How can a small protein complement a surface that mixes exposed β-strands, hydrophobic side chains and charges of both signs? That is the problem posed by this site on a type II toxin-antitoxin system HicA family toxin from Nitrososphaerota. All structures and binding outcomes here come from computation, not measurement.

Target sequence: MGKIPRVSGNQLIKYLVNKKGFQVSHRKGSHVSLQHDTKHTFTSIPSKNDDLGTGLMLQILDDCGITREEFISDYQSGLLK

Starting 71-residue minibinder: QVRRRGNEWSLRATFPDGSTVLMIGERLPSGRLRFWEEFDPANPSNEPSDLEIVRTQRRLFRRVKRAIEAA

Each round mutates the reference, the best design so far, and only favorable mutations carry forward. Residues belong to the binder unless marked as the target's.

## Round 1: V54A

Problem: What happens when V54A shortens a side chain in helix 1?

Solution: The mutation is computed to be favorable and joins the reference. Val54 rests against target Leu56, whereas Ala54 hydrogen-bonds through its backbone to target Gln59. Arg32 and Arg58 gain hydrogen bonds, though Gln57 loses one. The smaller residue may let the helix settle closer.

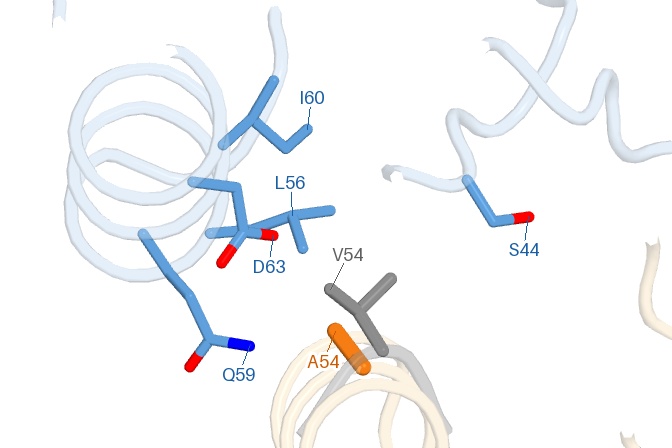
V54A (old side chain gray, new orange) with target Leu56 and Gln59 (blue). Here and below, any dashes link polar atoms that lie close in one sampled model; the text goes by what most predictions agree on, which may be fewer bonds.

## Round 2: R32E

Problem: How does R32E, a charge reversal in strand 4, fare?

Solution: It is computed to be unfavorable. Arg32 forms a salt bridge with target Asp37 and a hydrogen bond with target Gln23. Glutamate loses both and probably repels the aspartate.

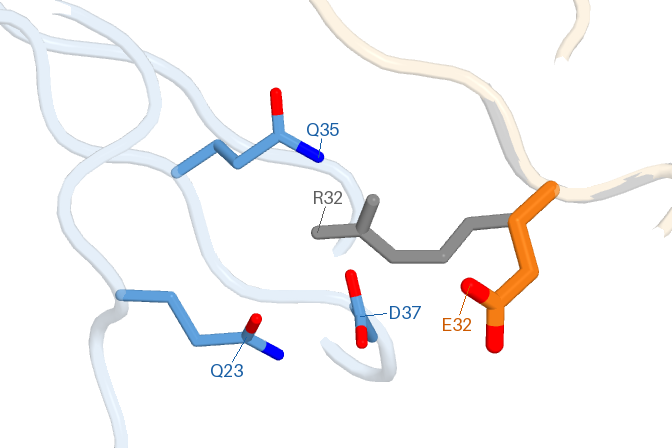
R32E with target Gln23 and Asp37.

## Round 3: F35L

Problem: What follows when F35L removes an aromatic ring from strand 4?

Solution: The computed effect is neutral, so Phe35 stays. Both residues make backbone hydrogen bonds to target Ser25 and Gln35 and lie against target Phe42. An aliphatic side chain apparently suffices.

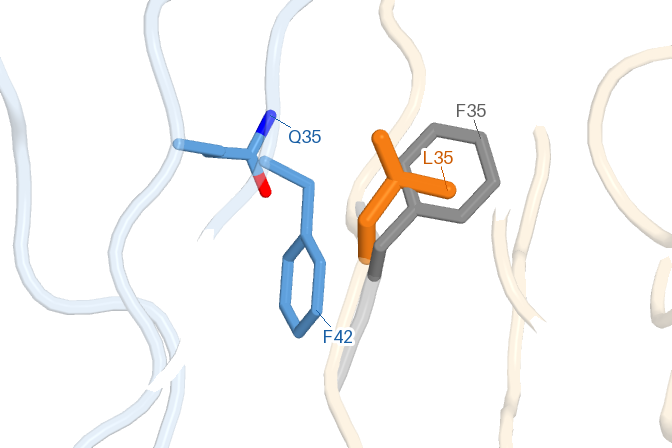
F35L with target Gln35 and Phe42.

## Round 4: R34L

Problem: R34L makes a charged strand 4 position hydrophobic. What results?

Solution: The swap is computed to be unfavorable. Leucine still touches target Ser25 but cannot reproduce arginine's hydrogen bond to that residue's backbone. Something about the long, charged side chain seems to matter.

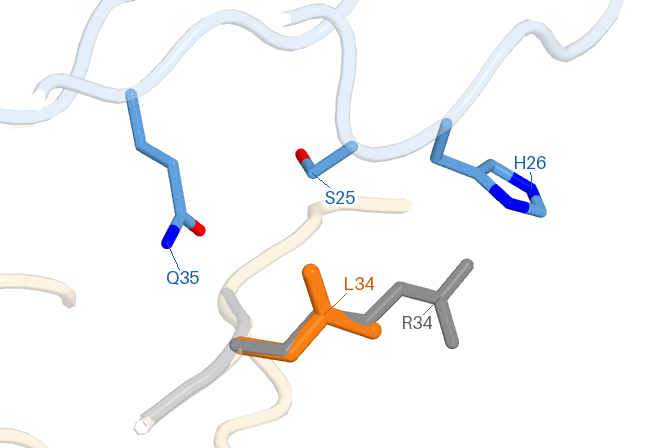
R34L with target Ser25.

## Round 5: R34Y

Problem: How does a polar aromatic residue, R34Y, compare?

Solution: Tyrosine is computed to be strongly unfavorable. It preserves both the packing and the hydrogen bond with target Ser25, so these contacts do not explain the drop.

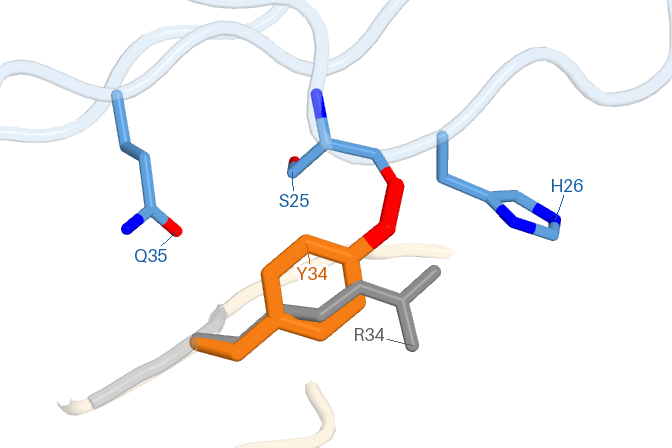
R34Y with target Ser25 and His26.

## Round 6: L51S

Problem: What does L51S do by placing a small polar residue in helix 1?

Solution: This is computed to be highly unfavorable. Leu51 lies against target Gly55 and Gln59, while the serine variant has no reliably modelled binding position. Leucine's nonpolar bulk may anchor the two helices together.

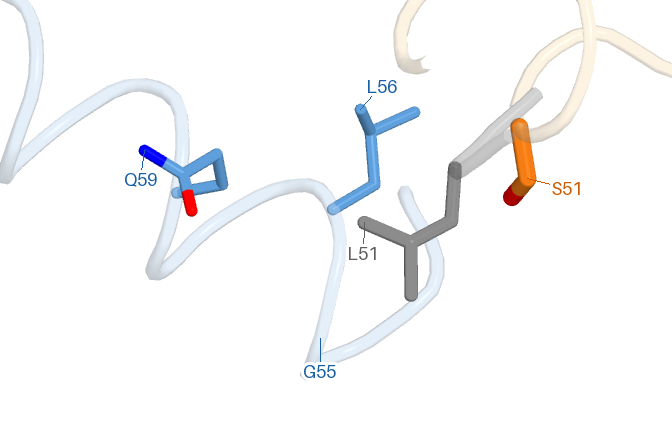
L51S with target Gly55, Leu56 and Gln59.

## Round 7: D50P

Problem: How does helix 1 respond to proline in D50P?

Solution: Predicted binding is essentially unchanged. Asp50 pairs with target Lys48 and contacts target Leu56, whereas proline only grazes the leucine. That salt bridge appears dispensable.

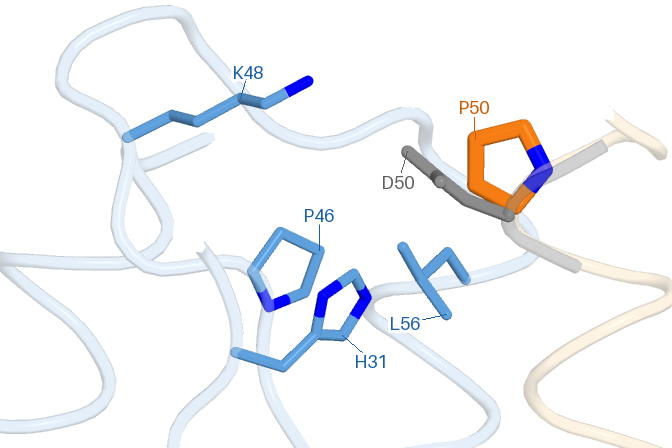
D50P with target Lys48 and Leu56.

## Round 8: L33R

Problem: L33R adds a positive charge to strand 4. What is the effect?

Solution: It is computed to be neutral. Either residue hydrogen-bonds to target Gln35 through its backbone, which probably makes the side chain's identity unimportant.

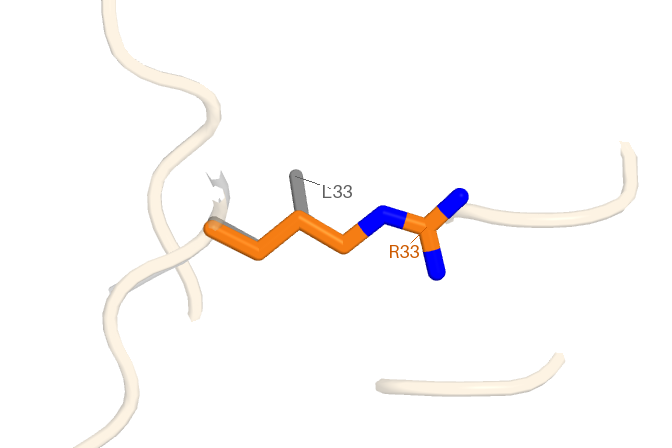
L33R, with no target residue near enough to draw.

## Round 9: R34I

Problem: How does β-branched isoleucine, R34I, perform in strand 4?

Solution: The result is computed to be unfavorable. Isoleucine touches target Gln35 but gives up arginine's contacts with target Ser25. With three uncharged replacements faring worse, arginine's charge or flexible reach may be what counts.

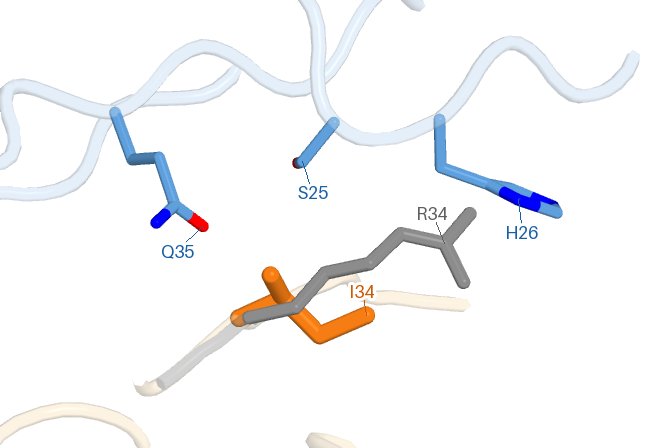
R34I with target Ser25 and Gln35.

## Round 10: A54R

Problem: What happens when A54R puts a long, charged side chain in helix 1?

Solution: Arginine is computed to be very unfavorable. It hydrogen-bonds to target Phe42 and Thr43, touches target Leu56 and pairs with target Asp63, yet positions 54 and 58 lose their hydrogen bonds to target Gln59. Despite the added contacts, its bulk may disturb the helix's seating.

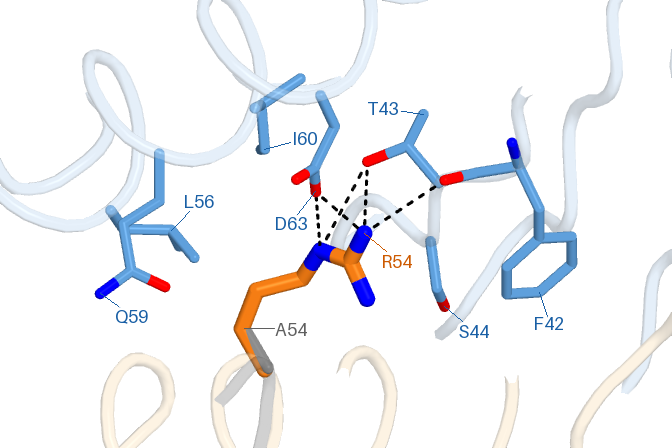
A54R with target Phe42, Thr43, Gln59 and Asp63.

## Round 11: R32A

Problem: R32A trims a strand 4 side chain to a methyl group. What follows?

Solution: Trimming is computed to be unfavorable. Alanine loses the links to target Gln23 and Asp37 and finds no lasting replacement. Since it introduces no repulsion, arginine's own interactions appear valuable.

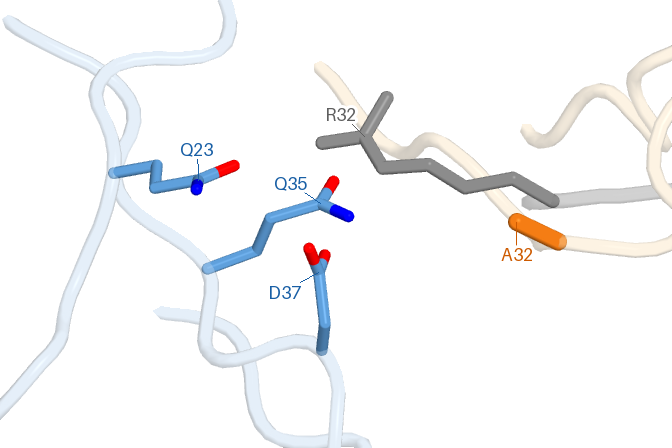
R32A with target Gln23 and Asp37.

## Round 12: Q57T

Problem: How does Q57T, a shorter, branched residue in helix 1, compare?

Solution: Computed to be favorable, it enters the reference. Gln57 only brushes target Ser44, while Thr57 sits against target Phe42. Threonine's methyl group plausibly suits the aromatic surface.

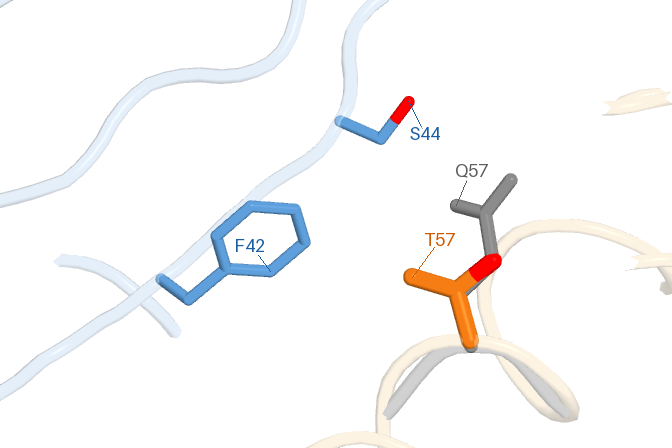
Q57T with target Phe42 and Ser44.

## Round 13: A54V

Problem: With Thr57 present, what does restoring valine through A54V do?

Solution: The reversal is computed to be unfavorable. Valine regains target Leu56, but positions 54 and 58 again lose their hydrogen bonds to target Gln59, suggesting that this spot has little room.

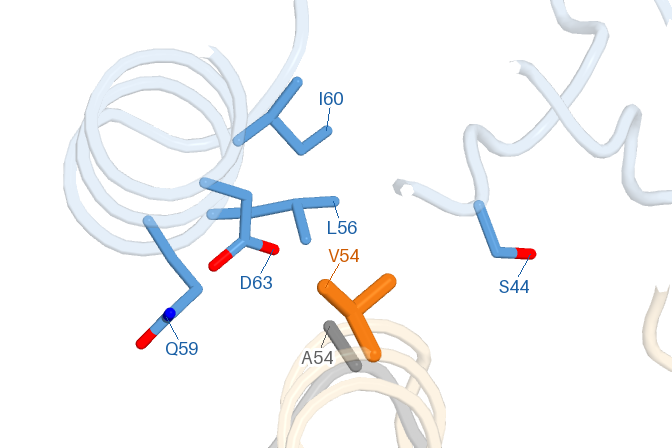
A54V with target Leu56 and Gln59.

## Round 14: L51P

Problem: What comes of introducing proline into helix 1 with L51P?

Solution: It is computed to be strongly unfavorable. Leu51 now rests on target Leu56, and the proline variant cannot be placed with confidence. As with serine, lost hydrophobic reach is a likely cause, and proline may also distort the helix.

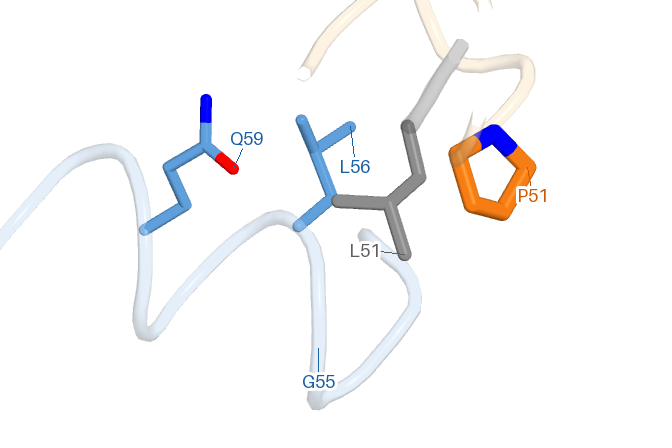
L51P, overlaid on the reference's pose, with target Gly55, Leu56 and Gln59.

## Round 15: R55H

Problem: R55H brings an imidazole ring to helix 1. How does it fare?

Solution: The computed outcome is about even. Arg55 scarcely reaches target Gln59, while histidine packs against it and forms a hydrogen bond. That bond may merely replace one with water.

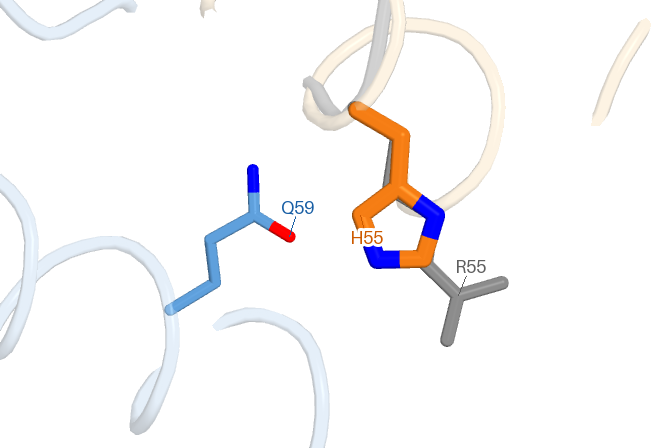
R55H with target Gln59.

## Round 16: E38Q

Problem: What happens when E38Q removes a negative charge from strand 4?

Solution: The change is computed to be neutral. Glu38 forms a salt bridge with target Lys28, and glutamine holds no persistent contact. The ion pair seems to contribute little.

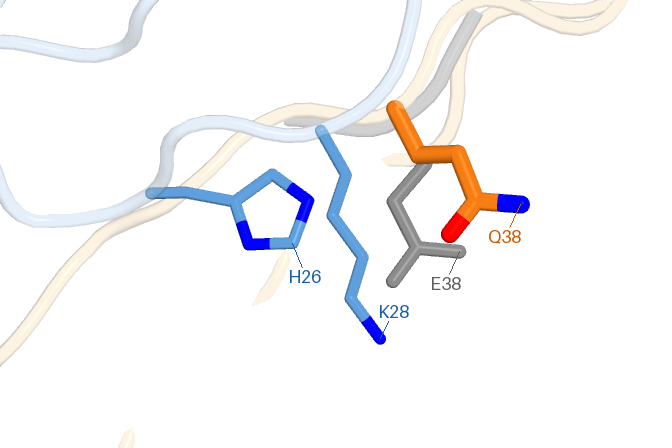
E38Q with target His26 and Lys28.

## Round 17: K65L

Problem: How does K65L, a hydrophobic substitution in helix 1, turn out?

Solution: Leucine is computed to be unfavorable. It packs against target His40, which lysine hardly touches, so the contacts leave this result unexplained.

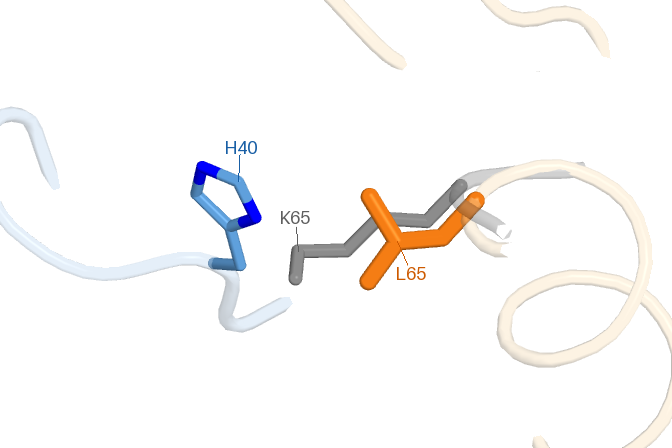
K65L with target His40.

## Round 18: E37M

Problem: E37M replaces a strand 4 carboxylate with a thioether. What results?

Solution: Methionine is computed to be favorable and is kept. It retains the backbone hydrogen bond to target Ser33 and packing with target Phe42 and Ser44, trading a hydrogen bond to the latter for contact with target His31. Phe39 and Ile53 also meet that histidine, while Glu38 loses its salt bridge. A flexible nonpolar chain probably suits these rings better than a charge does.

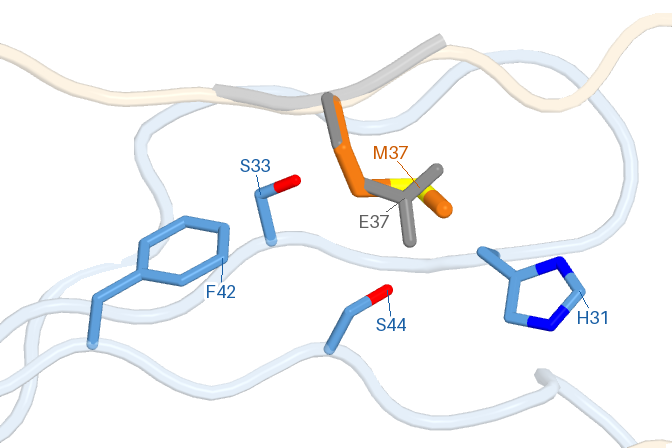
E37M with target His31, Ser33, Phe42 and Ser44.

## The resulting design

The best design, V54A+Q57T+E37M, is computed to be far more favorable than the start, with a confidently predicted interface.

Final sequence: QVRRRGNEWSLRATFPDGSTVLMIGERLPSGRLRFWMEFDPANPSNEPSDLEIARTTRRLFRRVKRAIEAA

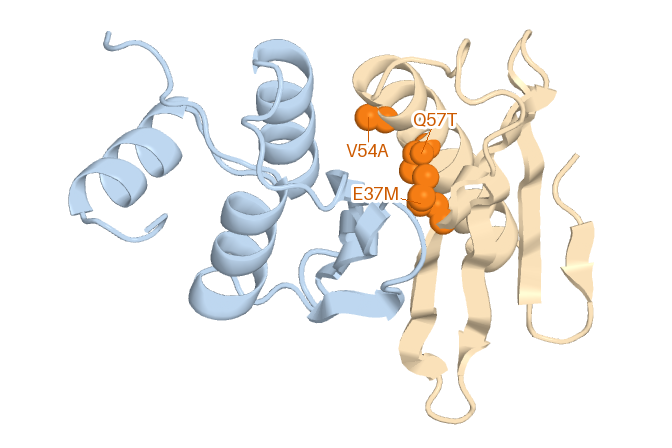
The final complex, with the target pale blue, the binder pale orange and mutated side chains as orange spheres.

## What this target wants

The modelled interface rests on strand 4, whose backbone bonds to the target at positions 33, 35 and 37, and on helix 1. The predictions favor largely nonpolar cover for target Phe42, supplied by Met23, Phe35 (or leucine), Met37, Thr57 and Phe61. Against the target's helix, they prefer hydrophobic leucine at 51 and small alanine at 54. They also favor arginine at 32, opposite target Asp37, and at 34. Arg58 pairs with target Asp62 and Asp63, though it is untested, as are Met23 and Phe61.

Positions 33, 38, 50 and 55 tolerate the replacements tried. For predicted binding, avoid larger residues at 54, serine or proline at 51, leucine at 65, and the loss of Arg32 or Arg34.